Scientist: The target is a bacterial superoxide dismutase, possibly just one domain. The site is a mostly helical surface with neighbouring loops.

Target sequence: MSIITRRQVIGTAALTATGVALAGNASGAAAQGAGSTAAAFAGKHTPKPLRFNPAKLTGLSERLITSHWENNYQGSVRGLNTIEARLAAAMADPDFPPVAYAGLKREELHRTGSVVLHEYYFDALGGNGNPGGSIYEALDGWFGSFDAWQAEFRRTAMSLAGGSGWCILSYNRHTKSLHNYWAFDHMHGAATGAPLIALDMYEHSFHMDYGAAAAKYVDAFIANLDWEVVDARYRAAQA

Starting binder: MDEEAKKLLEEMKEAAKKGEYDKAFDIFIDIKVLAGSESDYAYKKISDFVENNRVPKLLKENPEEAKEKLKKAFF

Modelled complex:
């Protein structure tokens, strides 16, 4: 079953060059409409510039940050645009197999998650690591102390070491609660969770500077954290 | 199946060798989509490998190595 479905999604490349060629005759107008696509699949994402000078971080080298932004983040922006184009083409084919479409939706979610989480990651860097504001008081109250929150955040991050994923401080807009969540990859997140801190625990985020020493990377991330950004996110998530 | 994946890998490499990096990148995304259509485990494995080996950069620097690394992750 899945082999036939894979062949119909990607493997029909032997019959056609692209997903557009998979569209049938009866969907000619829809195929042309796919070229003038709905906003949801327009593929017009552009990378967000760093808001800080990467040469000025402590414990996260300029070379690491620049490579992370250029290769992983910018690559995900391009990938999101590509997959949105593939989805537009697939929608022009009324016979596109549902299981094959799931492959497209999985990549869409993966790319979307990567773009958003990397933007949250980078935008929260460039600070002095000193907590404050209403988010400090909220974490202090919700976890029993700020130090208890941070200890749990570090433990969650270290549970990902040697693998891949994200440690995310999240405000759940539905339950009105704060939690640190484990995210197995770019696609995982709590339902209705608004990220306040996204810590990249993929090896690409630290290996250049730290090798296997993920705990030292986590220390460096926290030391560069911009708590004014985190607090603004907290206030916005409550609106 | 295996034949479709091998074809895409070759096409990706050839596009990159011609300096057509946008095309090579699009084919790289198609390879990931193919893996996802086969299984959750295949998708996760190839995605993690790609993230940690910076395959998009490698397409520009060494297309043959990019193909080889993706092939190892896929198969």
């Amino acid at each position: 079953m899945s082999i036939i479905t894979r062949r119909q999604v990607i493997g029909t490349a032997a019959l056609t060059a692209t997903g557009v060629a998979l569209a049938g005759n009866a969907s000619g107008a829809a195929a042309q409409g796919a070229g003038s696509t709905a906003a949801a699949f327009a593929g017009k994402h552009t990378p967000k510039p760093l808001r800080f000078n990467p040469a000025k971080l402590t414990g996260l080298s300029e070379r690491l940050i620049t490579s992370h932004w250029e290769n992983n983040y910018q690559g995900s922006v391009r990938g999101l645009n590509t997959i949105e184009a593939r989805l537009a083409a697939a929608m022009a084919d009324p016979d596109f197999p549902p299981v094959a479409y799931a492959g497209l939706k999985r990549e869409e979610l993966h790319r979307t998650g990567s773009v958003v989480l990397h933007e949250y990651y980078f935008d929260a860097l460039g600070g002095n690591g000193n907590p404050g504001g209403s988010i400090y008081e909220a974490l202090d109250g919700w976890f029993g102390s700020f130090d208890a929150w941070q200890a749990e955040f570090r433990r969650t991050a270290m549970s990902l070491a040697g693998g891949s994923g994200w440690c995310i401080l999240s405000y759940n807009r539905h339950t009105k609660s704060l939690h640190n969540y484990w995210a197995f990859d770019h696609m995982h997140g709590a339902a209705t969770g608004a990220p306040l801190i996204a810590l990249d625990m993929y090896e690409h985020s630290f290996h250049m500077d730290y090798g296997a020493a993920a705990a030292k990377y986590v220390d460096a991330f926290i030391a560069n954290l911009d708590w004014e950004v985190v607090d603004a996110r907290y206030r916005a998530a409550q609106a | 199946m295996d034949e479709e994946a091998k074809k895409l890998l070759e096409e990706m490499k050839e596009a990159a060798k011609k300096g057509e990096y946008d095309k090579a990148f699009d084919i790289f995304i198609d390879i990931k989509v193919l893996a996802g259509s086969e299984s959750d485990y295949a998708y996760k494995k190839i995605s993690d490998f790609v993230e940690n080996n910076r395959v998009p950069k490698l397409l520009k620097e060494n297309p043959e190595e990019a193909k080889e690394k993706l092939k190892k992750a896929f198969f």

Colleague: Every structure and binding outcome here is computed, not measured.

Scientist: Binder M1 grazes target R7, F25 and I29 cover target G79 and its neighbours, and K32 pairs with target E107. What do M1E, F25S, I29H and K32H do to binding?

Colleague: They reduce predicted binding, leaving no reliable pose. Lost packing and a lost salt bridge could both contribute. The start remains the working design.

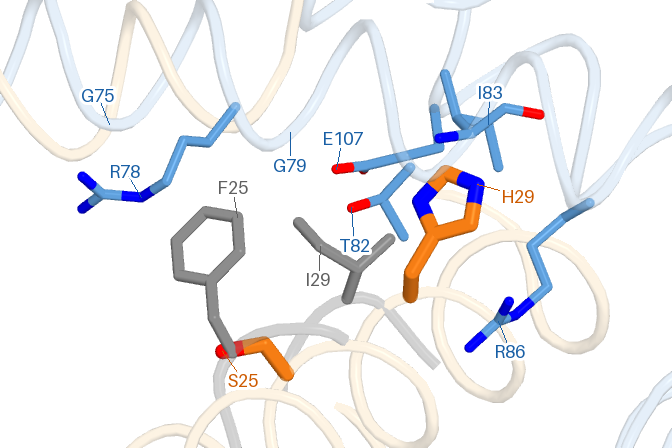
F25S and I29H overlaid on the earlier pose near target G79 and T82, with old side chains gray, new ones orange and target residues blue. These views use one predicted model apiece and draw its polar contacts as dashes; the text follows the consensus of the predictions, so the two can differ.

Scientist: Binder E4 and K7, in helix 1, make no lasting contact. How would binding shift with E4M and K7S?

Colleague: It would likely weaken, and the modelled placement becomes uncertain. The contacts don't explain why.

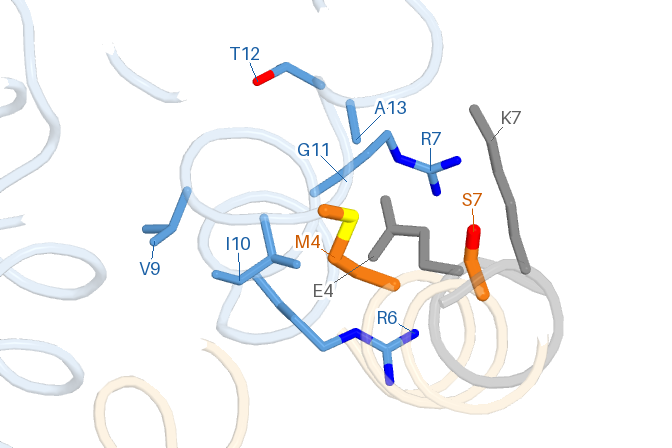
E4M and K7S on the earlier pose, near target R7 and I10.

Scientist: In the binder's loops, S39 brushes target R106, and R54 hydrogen-bonds to target S67 and H204. Is binding better after S39A and R54V?

Colleague: No, it's predicted worse, with no dependable pose. Valine cannot make arginine's side-chain bonds, but neither mutation is isolated.

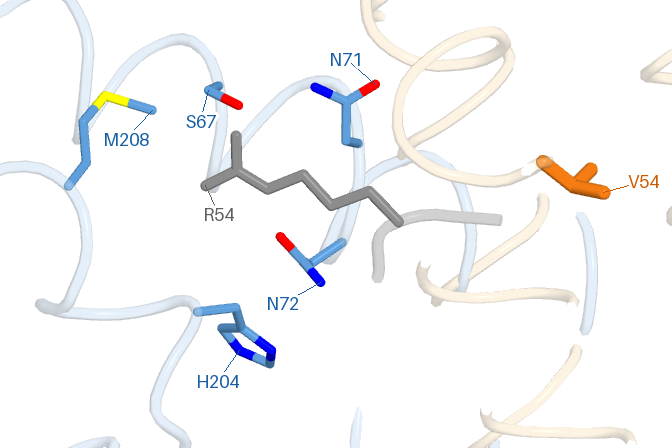
R54V on the earlier pose, near target S67 and H204.

Scientist: Binder E51 touches target Y202 and bonds through its backbone to target N72 and H204, while K57 meets target N71. Is the E51D, K57L mutant the better binder?

Colleague: No, predicted worse, and its position is unresolved. The shorter side chains may fall short of their partners.

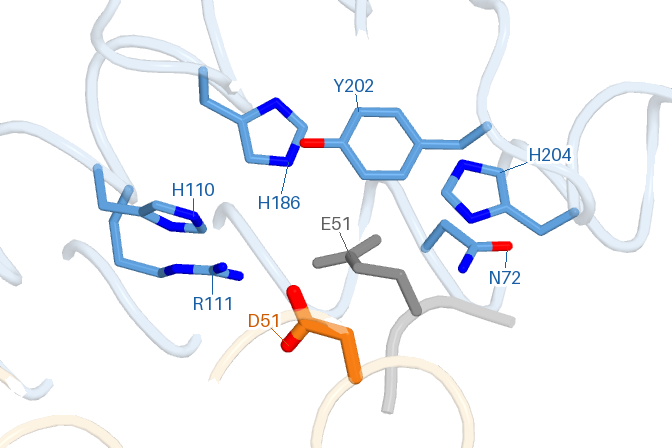
E51D near target N72, Y202 and H204.

Scientist: Binder V33, in helix 2, nestles against target G103, L104 and E107. Does V33H improve binding?

Colleague: No, it's expected to bind worse and finds no convincing pose. Histidine is probably too bulky or polar for that spot against the target helix.

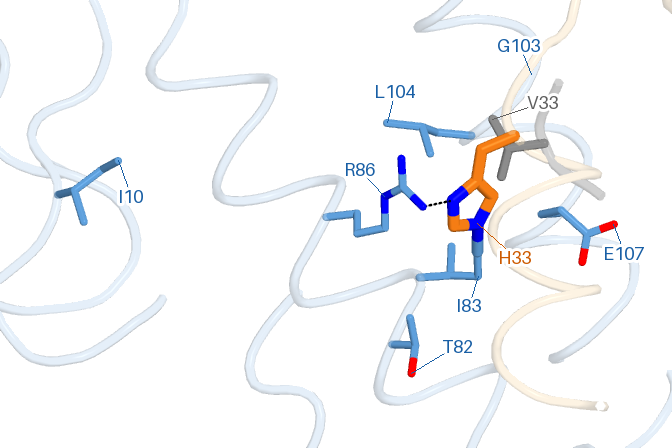
V33H near target G103, L104 and E107.

Scientist: Do K7E and R54F leave affinity intact? Only binder R54 has steady partners, target S67 and H204.

Colleague: No, predicted affinity drops, with the pose uncertain. An aromatic ring may suit that polar patch poorly, though the charge reversal could also matter.

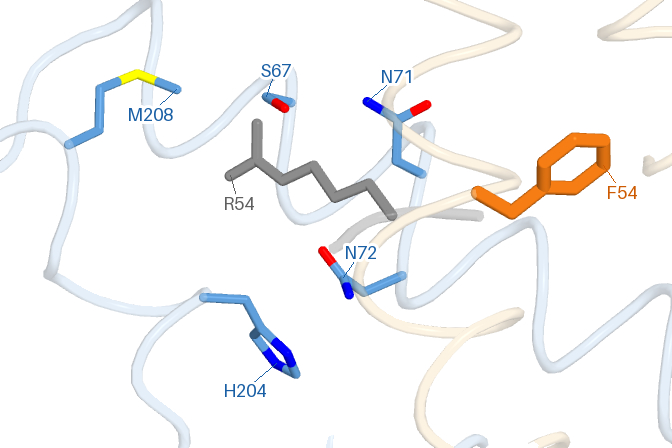
R54F on the earlier pose, near target S67 and H204.

Scientist: Binder F25 lies across target G75, R78 and G79. What is the consequence of F25E?

Colleague: Predicted binding is about unaltered. The pose shifts, E25 forms a salt bridge with target R78, and binder D26 loses its packing against target T82. The charge pair may offset the lost packing. The mutation isn't kept.

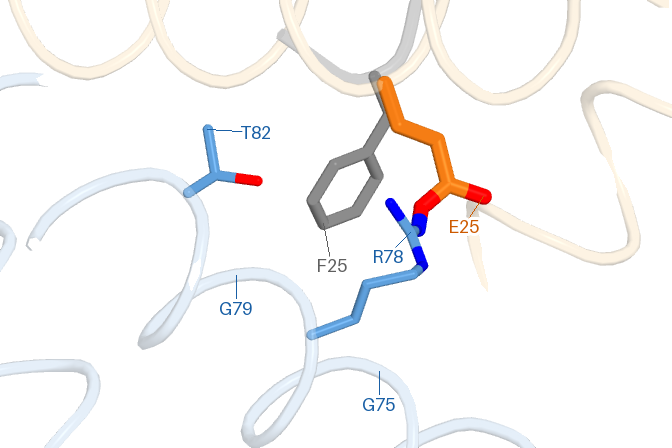
F25E near target G75, R78 and G79.

Scientist: How would binding shift with K32Q, E38Q, E51D and R54I? Binder E38 has no regular partner, K32 pairs with target E107, and E51 and R54 both reach target H204.

Colleague: It's predicted to weaken, without a clear pose, perhaps because several polar contacts are disturbed together.

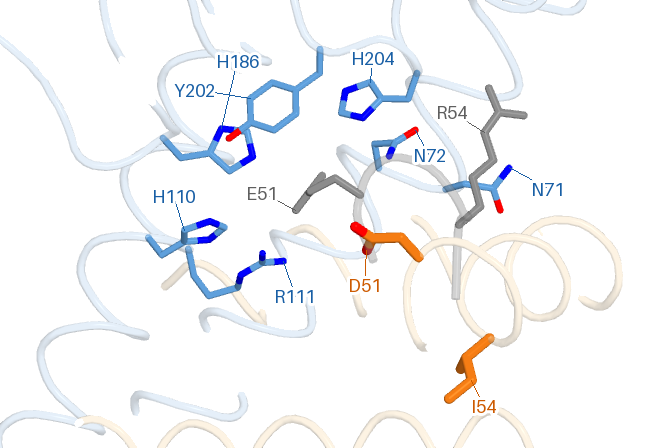
E51D and R54I on the earlier pose, near target N72 and H204.

Scientist: Binder V33, K44 and E51 touch target L104, F184 and Y202 respectively, while E4 is free. Is binding better after E4Y, V33T, K44Y and E51T?

Colleague: No, it's computed to be worse. With four mutations and no trustworthy pose, the cause stays open.

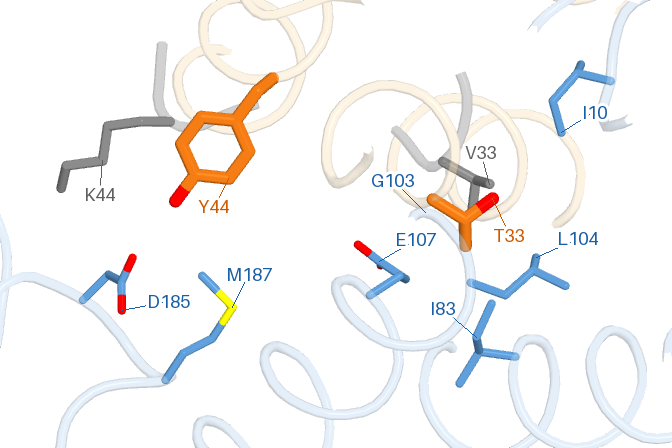
V33T and K44Y on the earlier pose, near target L104 and M187.

Scientist: Binder Y43 rests against target R106, H110 and M187 and, like K32, engages target E107. Binder D26 bonds to target T82, and R54 to target S67. Is the D26E, K32S, Y43W, R54K mutant better?

Colleague: No, predicted worse, with no settled placement. Losing both the lysine charge and the tyrosine hydroxyl may leave target E107 unsatisfied.

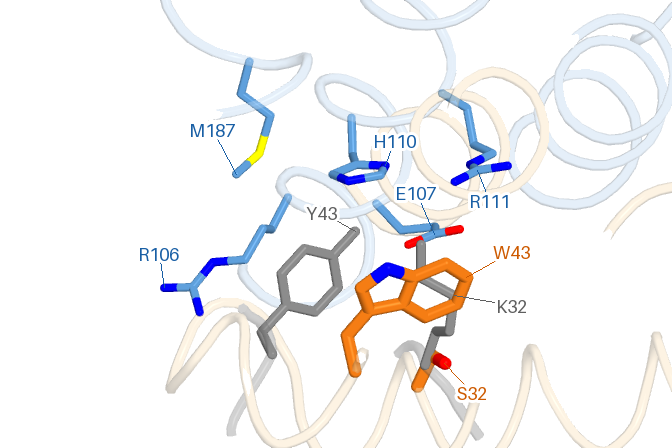
Y43W and K32S on the earlier pose, near target E107 and H110.

Scientist: Binder D30 forms a salt bridge with target R86, and L34 has no stable contact. Do D30T and L34G improve binding?

Colleague: No, modelled binding is worse and the pose unreliable. Threonine removes the charge, and glycine may loosen helix 2.

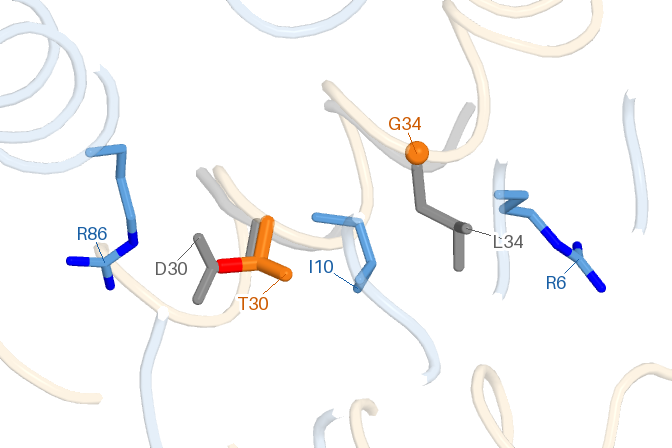
D30T and L34G on the earlier pose, near target R86 and I10.

Scientist: Do F28Q, V33A, R54N and P56M leave affinity intact? Binder F28 and P56 lack steady contacts, V33 meets target G103, L104 and E107, and R54 bonds to target S67 and H204.

Colleague: Predicted affinity actually increases greatly, and this becomes the working design. A33 touches just target L104, N54 grazes target N71, and Q28 and M56 stay unengaged. The pose shifts, adding packing of binder S37 against target V99 and binder N52 against target E203. The small alanine may let helix 2 settle differently, but no single mutation can take the credit.

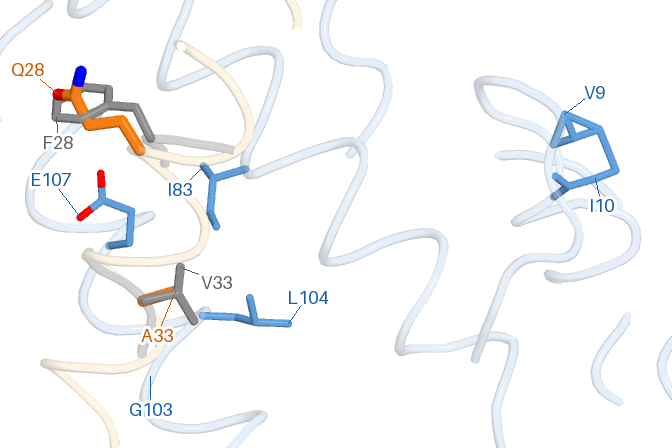
V33A and F28Q near target G103, L104 and E107.

Scientist: Binder E51 now pairs with target R111 and contacts target H186, Y202 and H204. Binder D30, D40 and K44 engage target R86, R106 and F184 respectively. What follows from D30E, D40L, K44R and E51L?

Colleague: Sharply reduced predicted binding, with no credible pose. The leucines remove two salt bridges to target arginines, a plausible cause.

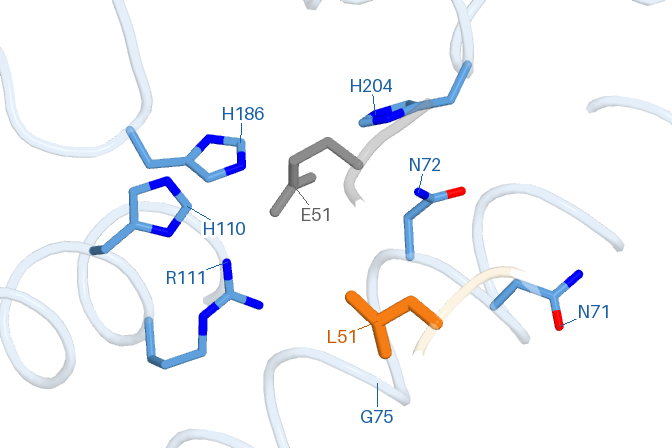
E51L on the earlier pose, near target R111, H186 and H204.

Scientist: Binder I29 touches target G79, T82 and E107, while L34 remains unengaged. How would binding shift with I29V and L34Y?

Colleague: It's predicted to strengthen, so both join the working design. V29 keeps only target T82, while Y34 reaches target R7 and I10. That added surface may outweigh three losses: binder G36's backbone bond to target R106, E51's bridge to target R111 and N52's packing against target E203.

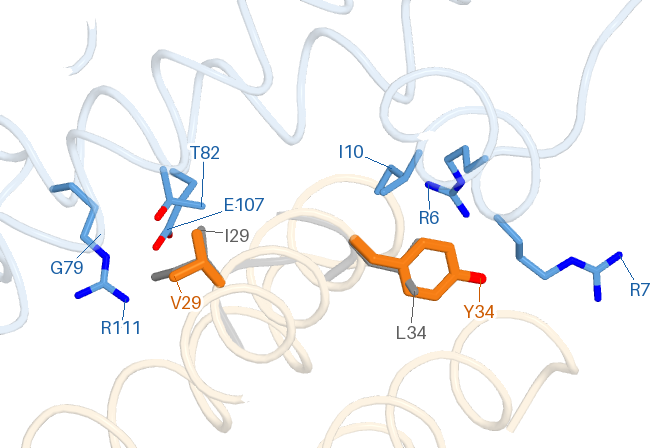
I29V and L34Y near target T82, R7 and I10.

Scientist: Binder K71, in helix 5, has no persistent target contact. Is binding better after K71L?

Colleague: No, it's predicted far worse. L71 makes no steady contact either, and binder G36 regains its bond to target R106, so the contacts don't account for it.

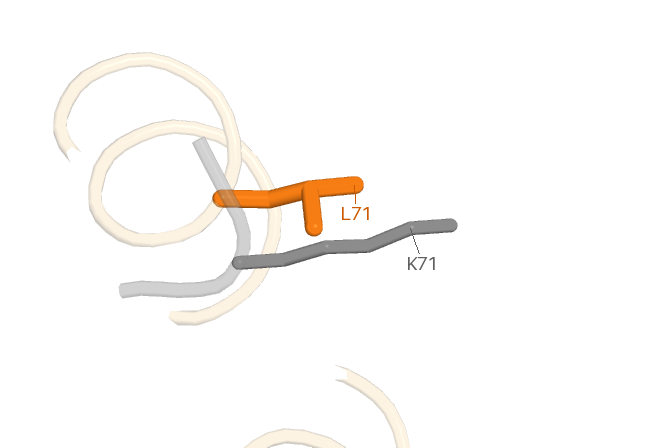
K71L, with no target residue close enough to draw.

Scientist: Binder F25 covers target G75 and R78, V29 meets target T82, Y34 meets target R7 and I10, and V55 skims target N71. Is the F25S, V29N, Y34N, V55T mutant better?

Colleague: No, predicted far worse, with its placement in doubt. Small polar side chains probably strip too much packing from helix 2.

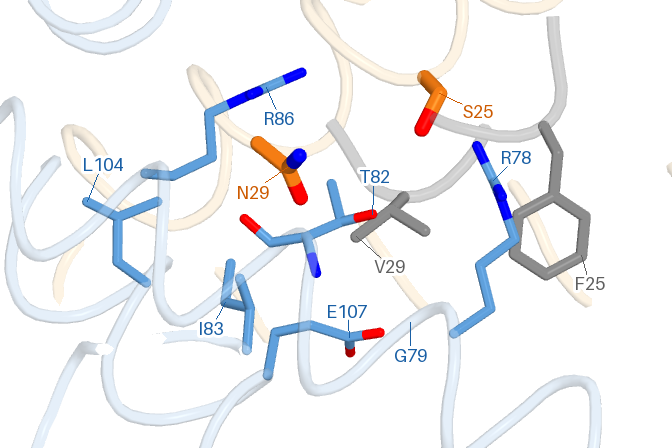
F25S and V29N on the earlier pose, near target R78 and T82.

Scientist: Binder K32 pairs with target E107 and bonds to target H110, but sits near the target's positive R111. Binder K67 has no steady partner. Do K32Q and K67V improve binding?

Colleague: No, predicted binding falls. Q32 hydrogen-bonds to target E107 and R111, while V67 stays unengaged. Neutral bonds may not replace the salt bridge.

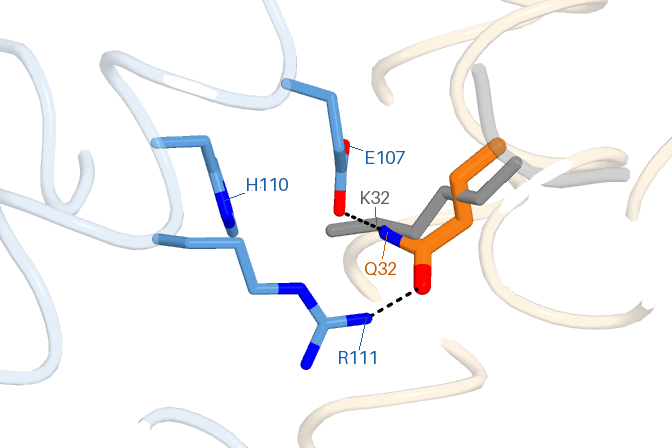
K32Q near target E107, H110 and R111.

Scientist: Does K67V alone, at that noncontacting helix 5 position, leave affinity intact?

Colleague: Predicted affinity actually rises, and the mutation is kept. V67 still has no target partner. Binder G36 regains its bond to target R106, but that also happens with K71L, so the gain is unexplained. It does point to K32Q as the previous mutant's liability.

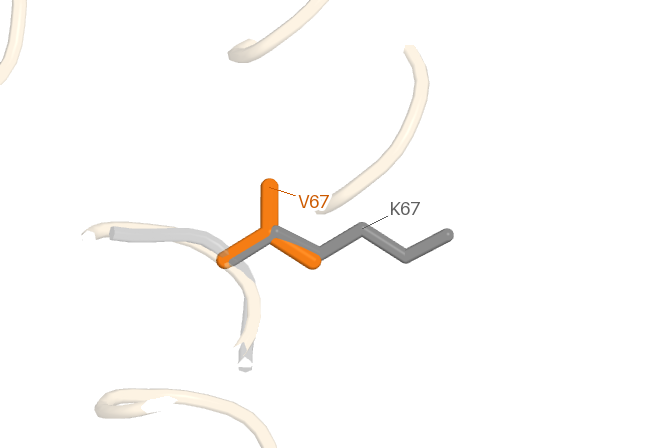
K67V, with no target residue close enough to draw.

Scientist: Which design is best overall?

Colleague: The one carrying F28Q, I29V, V33A, L34Y, R54N, P56M and K67V. It has a confidently modelled interface and is predicted to bind far better than the start.

Its sequence: MDEEAKKLLEEMKEAAKKGEYDKAFDIQVDIKAYAGSESDYAYKKISDFVENNNVMKLLKENPEEAVEKLKKAFF

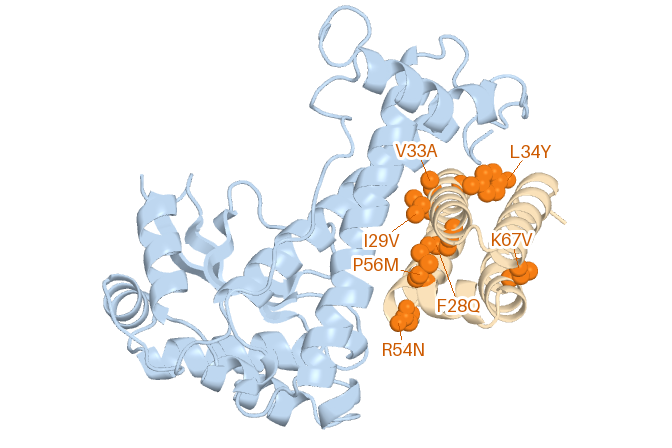
The final complex, with the target pale blue, the binder pale orange and side chains changed from the start as orange spheres.

Scientist: So what does this target want from a binder?

Colleague: The predictions favor an interface carried by helices 2 and 3, with acids facing the target's arginines: binder D22, D30 and D40 pair with target R78, R86 and R106. They favor lysine at binder position 32 for target E107, with Y43 bonding to the same glutamate. Binder E51 fits among target H186, Y202 and H204. Most of these positions change only in groups, if at all, so their individual worth is inferred.

Along the target helices, the best design uses compact side chains, V29 against target T82 and A33 against target L104, while binder D26 hydrogen-bonds to that threonine. Position 25 accepts phenylalanine or, in the starting design, glutamate. Tyrosine at 34 accompanies a gain, though its packing isn't among the final contacts.

The predictions argue against histidine at 33, neutralising K32, replacing interface acids with leucine, or making helix 2's packing face broadly polar. Positions without target contacts need care too, since replacing a binder lysine with a hydrophobic residue is predicted to help at 67 and hurt badly at 71.